# Fitting a helical minibinder to an FeS assembly protein

An arginine stands out from a helix of this FeS assembly protein from Entomoplasmataceae, offering a partner both a charged tip and a long hydrocarbon stem. Beside it, a leucine, a methionine and a phenylalanine form a hydrophobic patch.

The target sequence, which may be one domain of the protein: MIDINDDILLRKILMKHFTEPENSGLKNIANAIIKDAKSQTCADEMKIEILVENNIFKEINFEGTACAVATSSADIFFNLIKNKSLEDTKKIIYQYQNFLNTGDLSEIDLLEDLVVFKNINKQKNRILCANLAIEAINEIIE

The starting design, a 63-residue minibinder: NPDEDNAEFAAFFRSDAREIAREYLELRRRGGPPSRLAARRLEYFFRNNFGMTPADIERLARQ

In silico complex, binder last:
């Protein structure tokens, strides 16, 4: 569990996922769903490659030019939902979007490293950046 | 408003800015495709949040 009061650690985790995202690079997987996500606020664009098999997110890759918040949120979120069911992912999305909008910390164990965005609720335009990849995944679930 | 959100975001990272600028210089010196991409992302970060050029980033890192 990340110490949510250690702002230096939170910033380091965020910057690591921004500069060296683990899920960067499209692999052109057969039968993968391709989603294009574009933000009006951050001028961010990303292309997301999603492989779902047997109701489980098996692989998720992305490319594009995006700000620190959009890129790190996507990378951390994709790490969290890999090997999760669509149903479990829906629960994670609900809690993360609530957390982003309100700062509610009641379900922080479910969010894992996404808690690095604990103060984003005070920056309305950054909420949109953080949510960019989440909305793309949500379109697949719904 | 967006300008106020950007100023608050930059303030959040200001205490770490020199350390991040040093990471930028290391990425440039290391080279290779992953390091070049990471360095470009940091140039975007500094330009977008602090109005800094690559020369400004280098200057900050050396302080």
């Amino acid at each position: 569990m990340i110490d949510i009061n250690d702002d230096i650690l939170l910033r380091k985790i965020l910057m690591k996922h921004f500069t060296e995202p683990e899920n960067s690079g499209l692999k052109n997987i057969a039968n993968a769903i391709i989603k294009d996500a574009k933000s009006q606020t951050c001028a961010d664009e990303m292309k997301i490659e999603i492989l779902v098999e047997n109701n489980i997110f098996k692989e998720i890759n992305f490319e594009g030019t995006a700000c620190a918040v959009a890129t790190s949120s996507a990378d951390i979120f994709f790490n969290l939902i890999k090997n999760k069911s669509l149903e479990d992912t829906k629960k994670i999305i609900y809690q993360y979007q609530n957390f982003l909008n309100t700062g509610d910390l009641s379900e922080i164990d479910l969010l894992e490293d996404l808690v690095v965005f604990k103060n984003i609720n005070k920056q309305k335009n950054r909420i949109l950046c953080a949510n960019l990849a989440i909305e793309a995944i949500n379109e697949i679930i719904e | 408003n967006p300008d106020e959100d950007n100023a608050e975001f930059a303030a959040f990272f200001r205490s770490d800015a020199r350390e991040i600028a040093r990471e930028y210089l290391e990425l440039r010196r290391r080279g290779g495709p992953p390091s070049r991409l990471a360095a470009r992302r940091l140039e975007y970060f500094f330009r977008n949040n602090f109005g800094m050029t690559p020369a400004d980033i280098e200057r900050l890192a050396r302080q």

The binder laid two helices across the site. The first ran past that arginine, Arg11, and met the target's stretch from Gln123 to Arg126, while the second covered target Phe18 and Thr19. All structures and outcomes here were computed, not measured. Each trial made substitutions in the best design so far, called the template, and was judged against it.

## The arginine and the hydrophobic patch

Following Asp16Leu and Leu42Ile in trial 1, the binder was predicted to hold the target less tightly. In the template, Asp16 on the first helix formed a salt bridge with target Arg11, and Leu42 on the second rested against target Thr19. Leucine cannot replace that charge pair, and isoleucine moves a branch next to the backbone. Either could have hurt, but the variant could not be placed reliably on the target, and the two effects were not separated.

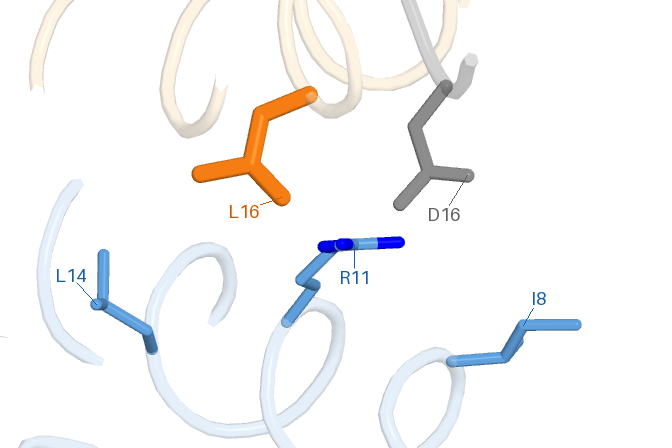
Asp16Leu near target Ile8, Arg11 and Leu14, with the old side chain in gray, the new one in orange and target residues in blue. The close-ups each come from a single predicted structure, whose polar contacts are dashed; some don't hold up in repeat predictions, and the text doesn't count them.

The Leu42Phe variant of trial 2, set against the template, was a weaker binder in the model. No dependable pose emerged to show what became of the contact with target Thr19. Phenylalanine is hydrophobic like leucine, so the likelier problem was the size and shape of its rigid ring.

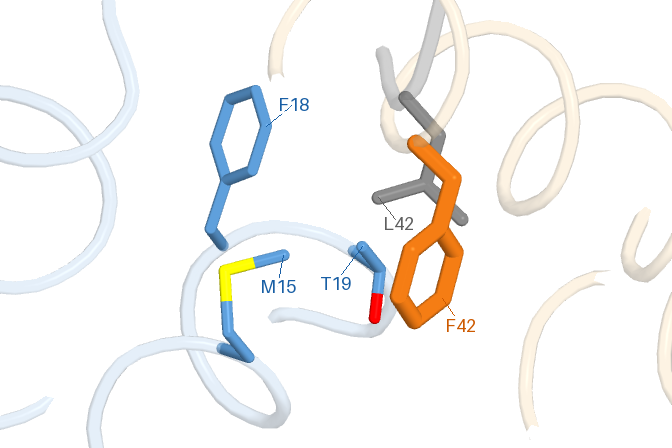
Leu42Phe beside target Met15, Phe18 and Thr19.

With Arg41Asp in place in trial 3, predicted binding was weaker than for the template. The binder's Arg41, on the second helix, had lain against target Phe18 and Pro21, nonpolar surfaces that suit arginine's long stem and flat tip. Aspartate is much shorter and oppositely charged. It probably could not cover the same area, although its placement was too uncertain to tell.

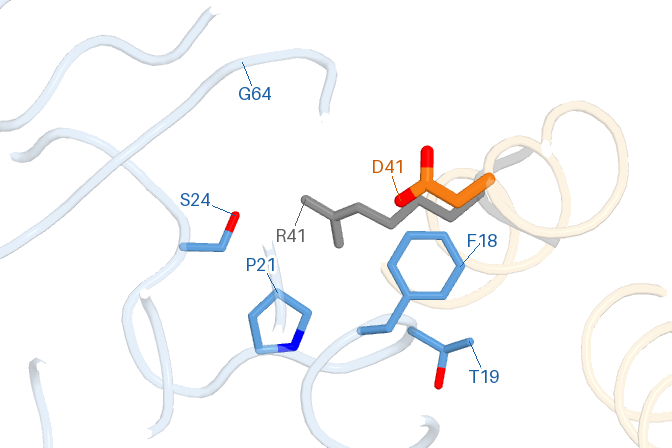
Arg41Asp laid onto the template's pose, near target Phe18, Thr19 and Pro21.

## The start of the first helix and the face of the second

In trial 4 the binder was changed by Asp5Leu, with no net effect on computed binding. Its Asp5 had touched target Gln123 and hydrogen-bonded to the backbone of target Lys124 and Asn125. Leucine only grazed Gln123 and Asn125, and binder Pro2 also lost contact with Asn125. Those hydrogen bonds may have been worth little, as often happens where water competes for them. The template kept its aspartate.

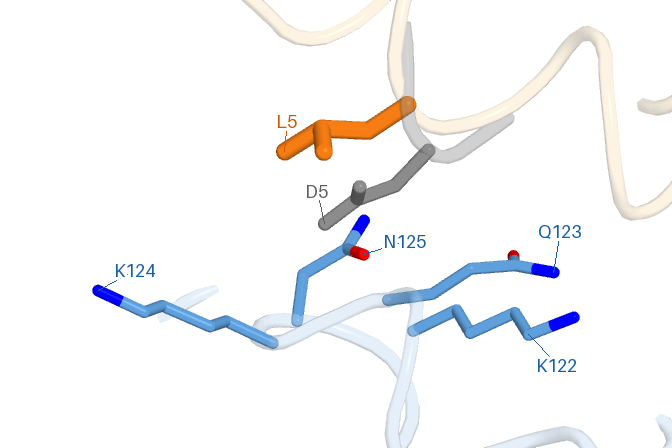
Asp5Leu alongside target Lys122, Gln123, Lys124 and Asn125.

Per the model, Arg41Ala in trial 5 probably lowered affinity for the target. The variant had no trustworthy pose, but a lone methyl group would hardly span target Phe18 and Pro21. Since neutral alanine also fared worse, aspartate's negative charge was unlikely to be the whole explanation in trial 3. Arginine itself seemed to contribute, through its reach, its positive charge or both.

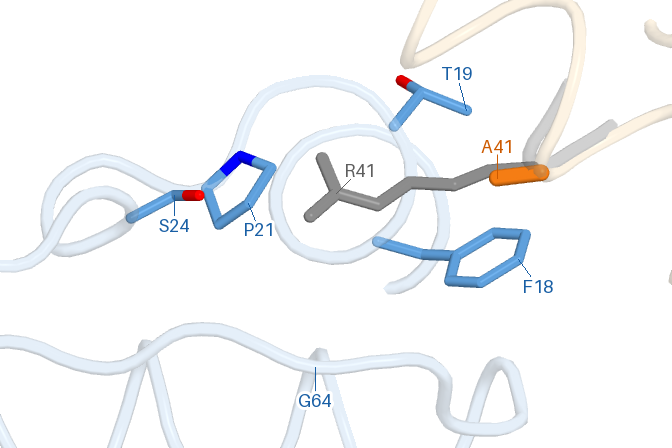
Arg41Ala superimposed on the template's pose, with target Phe18, Pro21 and Ser24.

Following Asn48Gln in trial 6, the binder was expected to bind more tightly. Neither amide at this second-helix position kept a lasting contact with the target. Elsewhere, binder Arg41 gained a hydrogen bond to the backbone of target Thr19. Glutamine favors helices more than asparagine does and may have steadied this one, but the contacts offered no direct explanation. Gln48 joined the template.

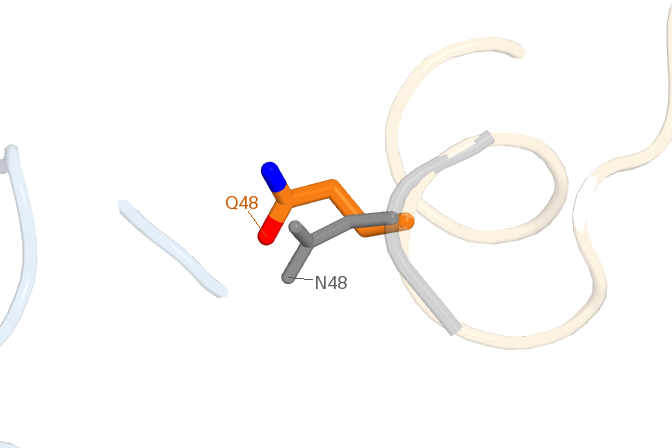
Asn48Gln, with no target residue close enough to be drawn.

## Aromatic side chains on both helices

The Phe13Val variant of trial 7 was modelled as a weaker binder than the new template. From the first helix, binder Phe13 had nestled against target Arg11, Leu14 and Met15, bridging the arginine and the hydrophobic patch. The variant's position on the target was unresolved. Valine was probably too small to fill the ring's space, and it is also less comfortable in a helix.

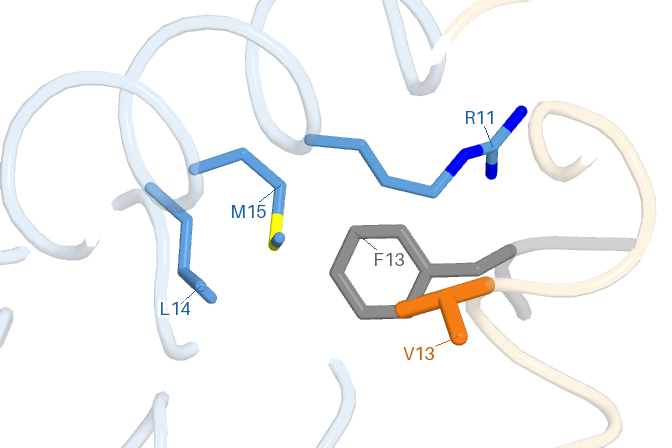
Phe13Val among target Arg11, Leu14 and Met15.

With Leu42Phe and Tyr44Phe in place in trial 8, computed binding was weaker than for the template. Binder Leu42 had met target Thr19, and binder Tyr44 had leaned on target Cys67, but no convincing arrangement was found for their replacements. Leu42Phe had already hurt by itself and might account for this result, leaving the value of the tyrosine hydroxyl unknown.

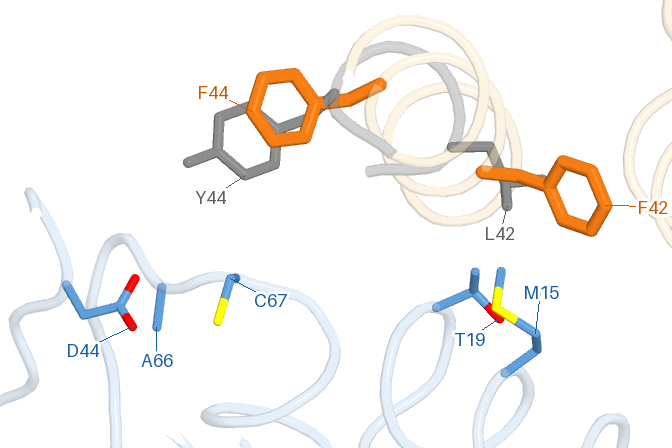
Leu42Phe and Tyr44Phe near target Met15, Thr19, Ala66 and Cys67.

## The two ends of the site

Trial 9 introduced Leu27Tyr, and predicted binding improved. Leu27, toward the far end of the binder's first helix, had made no consistent contact. Tyrosine reached target Thr19 and Glu20, lying against both and hydrogen-bonding to them. A long ring tipped with a hydroxyl appeared well suited to this polar edge. Binder Arg41 lost its packing and hydrogen bond with Thr19, evidently an affordable exchange, and Tyr27 was carried forward.

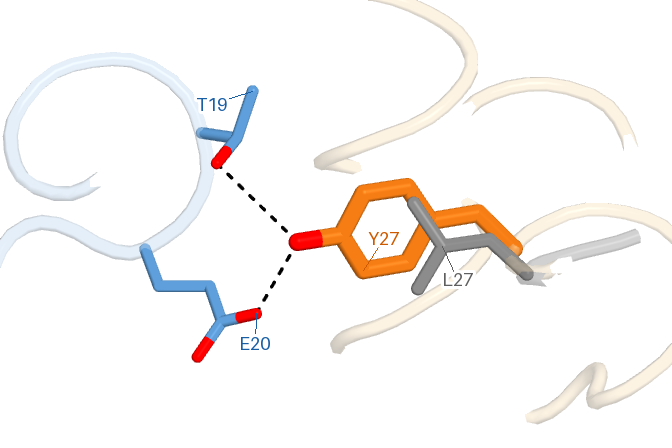
Leu27Tyr next to target Thr19 and Glu20.

The Glu8Gln and Leu42Val variant of trial 10, set against the template, was a weaker predicted binder. On the first helix, Glu8 had rested on target Gln123, whereas glutamine only brushed that residue and its neighbor Lys122. Valine likewise just skimmed target Phe18 and Thr19, and binder Asp5 lost its hydrogen bond to the backbone of target Lys124. Contact loosened at both substituted positions, so neither could be blamed alone.

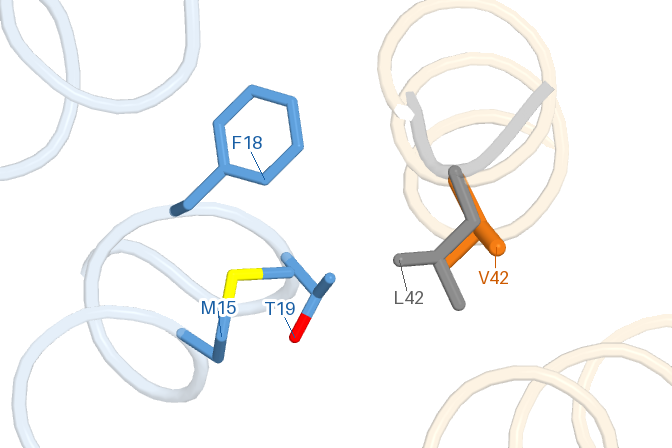
Leu42Val facing target Met15, Phe18 and Thr19.

According to the model, Glu8Leu in trial 11 probably boosted affinity. Leucine sat against target Gln123 as glutamate had, and binder Pro2 slipped away from target Asn125, so the contacts alone did not explain the gain. Leucine may have covered the glutamine's carbon stem without the cost of partly burying a charge, and it is a good helix former. Leu8 entered the template.

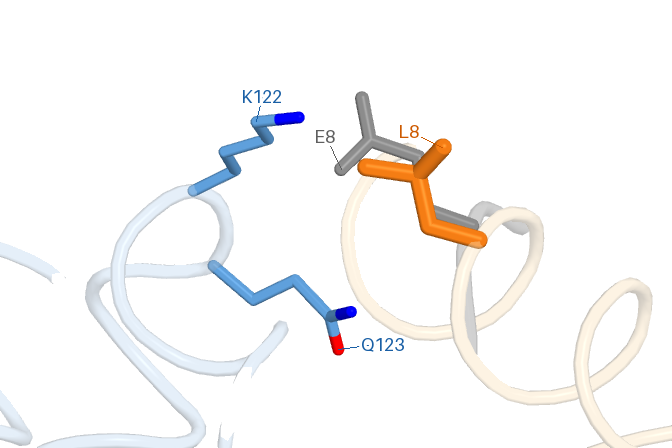
Glu8Leu beside target Lys122 and Gln123.

## Around the target's Arg11 and across to the second helix

Following Leu8Gln and Asp16Phe in trial 12, the binder was predicted to bind less tightly. Glutamine again made only glancing contact with target Lys122 and Gln123, while phenylalanine lay on target Arg11 without the salt bridge. On the second helix, binder Arg41 gained contact with target Thr19 and a hydrogen bond to target Ser24, and binder Tyr44 shifted from target Cys67 to Thr65. These adjustments apparently did not make up for losing the leucine, the charge pair or both.

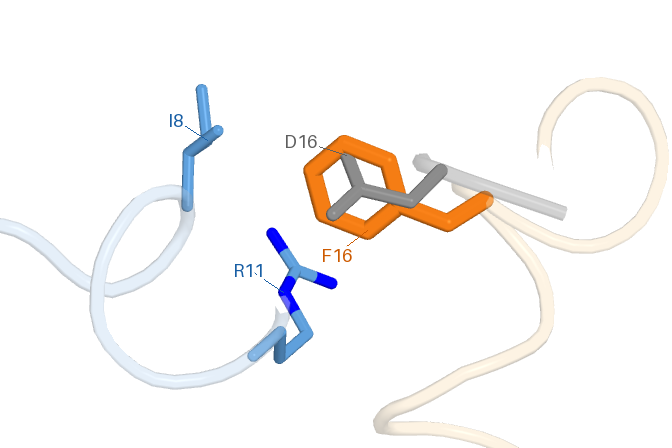
Asp16Phe near target Ile8 and Arg11.

The Phe12Glu and Tyr44Ile variant of trial 13 was computed to be a stronger binder than the template. Binder Phe12 had covered target Asp7 and Arg11. Glutamate gave up that packing, kept the backbone hydrogen bond to Arg11 and added a hydrogen bond to target Gln123. Isoleucine left the tyrosine's contacts with target Ala66 and Cys67 and scarcely reached Thr65. Meanwhile, binder Pro2 returned to target Asn125, and binder Ser15 lost its hydrogen bond to Arg11.

An acid plausibly suited the space between the target's arginine and glutamine, but the credit could not be assigned to either substitution. Both passed into the template.

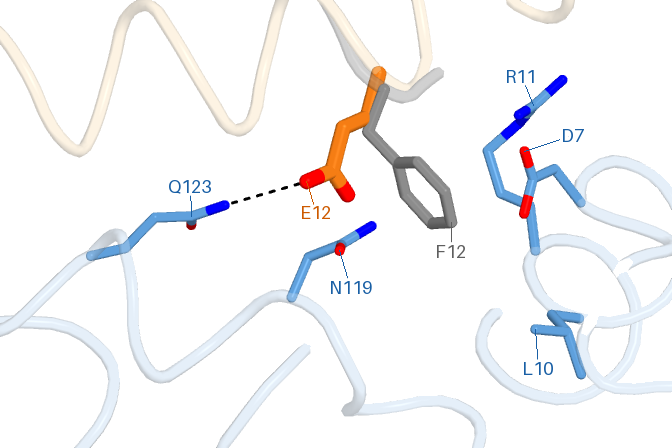
Phe12Glu with target Asp7, Arg11, Asn119 and Gln123.

With Glu12Tyr in place in trial 14, predicted binding was about the same as for the template. Tyrosine dropped the hydrogen bond to target Gln123, spread over target Asp7, Arg11 and Asn119, and hydrogen-bonded to Asn119. Binder Ser15 regained its bond to Arg11, and binder Leu42 picked up target Phe18. The broader contact brought no advantage, suggesting that two quite different hydrogen-bonding side chains could serve here. Glu12 stayed.

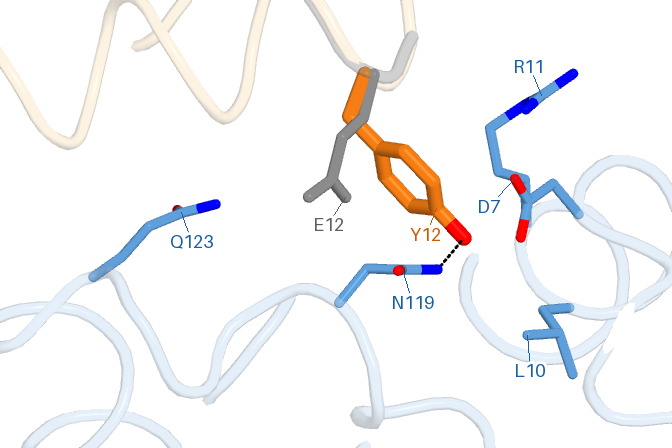
Glu12Tyr surrounded by target Asp7, Leu10, Arg11, Asn119 and Gln123.

In trial 15 the binder was changed by Glu19Asn, and modelled binding showed no net change. Glu19 on the first helix had formed a salt bridge with target Lys12, while the shorter, neutral asparagine found no regular partner. Surface salt bridges often yield little because both charges are already well hydrated, which may have applied here. The template retained Glu19.

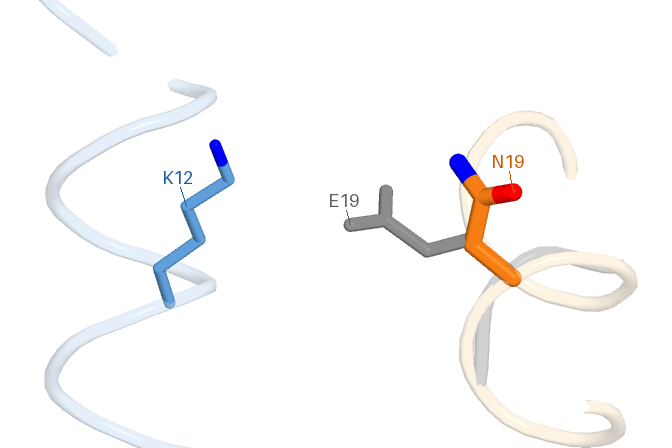
Glu19Asn opposite target Lys12.

Per the model, Glu12Leu and Arg41Glu in trial 16 probably lowered affinity, and by a large margin. Leucine's side chain could not reproduce the hydrogen bond to target Gln123, and glutamate put a shorter, acidic group where arginine had covered target Phe18 and Pro21. The complex was too uncertain for new contacts to be read. Earlier losses at binder position 41 made Arg41Glu a natural suspect, though Glu12Leu may have added to the drop.

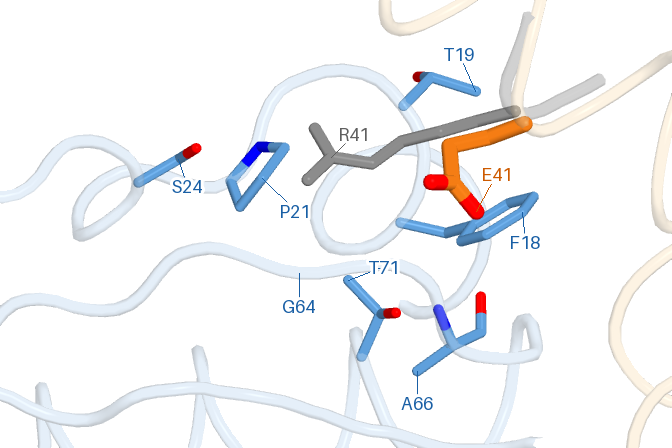
Arg41Glu laid onto the template's pose, near target Phe18, Thr19, Pro21 and Ser24.

## The whole interface

The best design was the template from trial 13, carrying Glu8Leu, Phe12Glu, Leu27Tyr, Tyr44Ile and Asn48Gln. Its predicted binding ranked far above that of the starting design, and its interface was modelled with confidence.

Its sequence: NPDEDNALFAAEFRSDAREIAREYLEYRRRGGPPSRLAARRLEIFFRQNFGMTPADIERLARQ

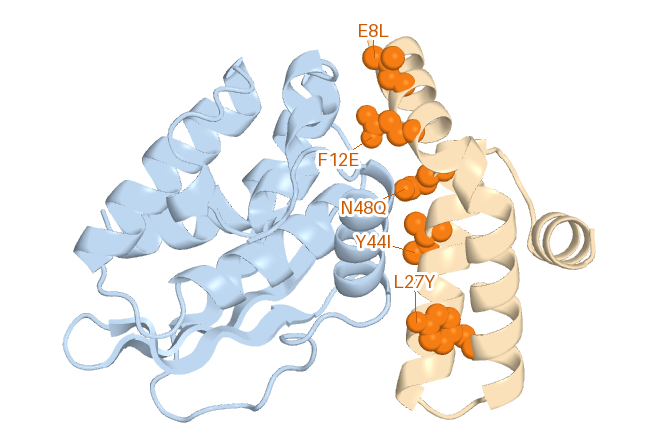
The final complex, with the target in pale blue, the binder in pale orange and side chains that differ from the start as orange spheres.

At the center, the predictions favored a large hydrophobic ring at binder position 13 against target Arg11, Leu14 and Met15, arginine at 41 across target Phe18 and Pro21, and leucine at 42 on target Thr19. Aspartate at binder position 16, paired with Arg11, also looked worth keeping, though it was only replaced alongside other substitutions. Binder Phe9, Ile20 and Phe45 supplied further packing, and Asn6 and Asn49 hydrogen-bonded to target Arg126, but none of these was varied.

Around that center, the predictions favored a binder with tyrosine at 27 reaching target Thr19 and Glu20, leucine at 8 on target Gln123, and glutamine at 48. Glutamate at 12 and isoleucine at 44 were favored as a pair, with tyrosine an equal option at 12, while positions 5 and 19 each tolerated the loss of their polar contacts. The changes to avoid, by these predictions, were a small side chain at 13, a short or acidic one at 41, and a bulky ring at 42.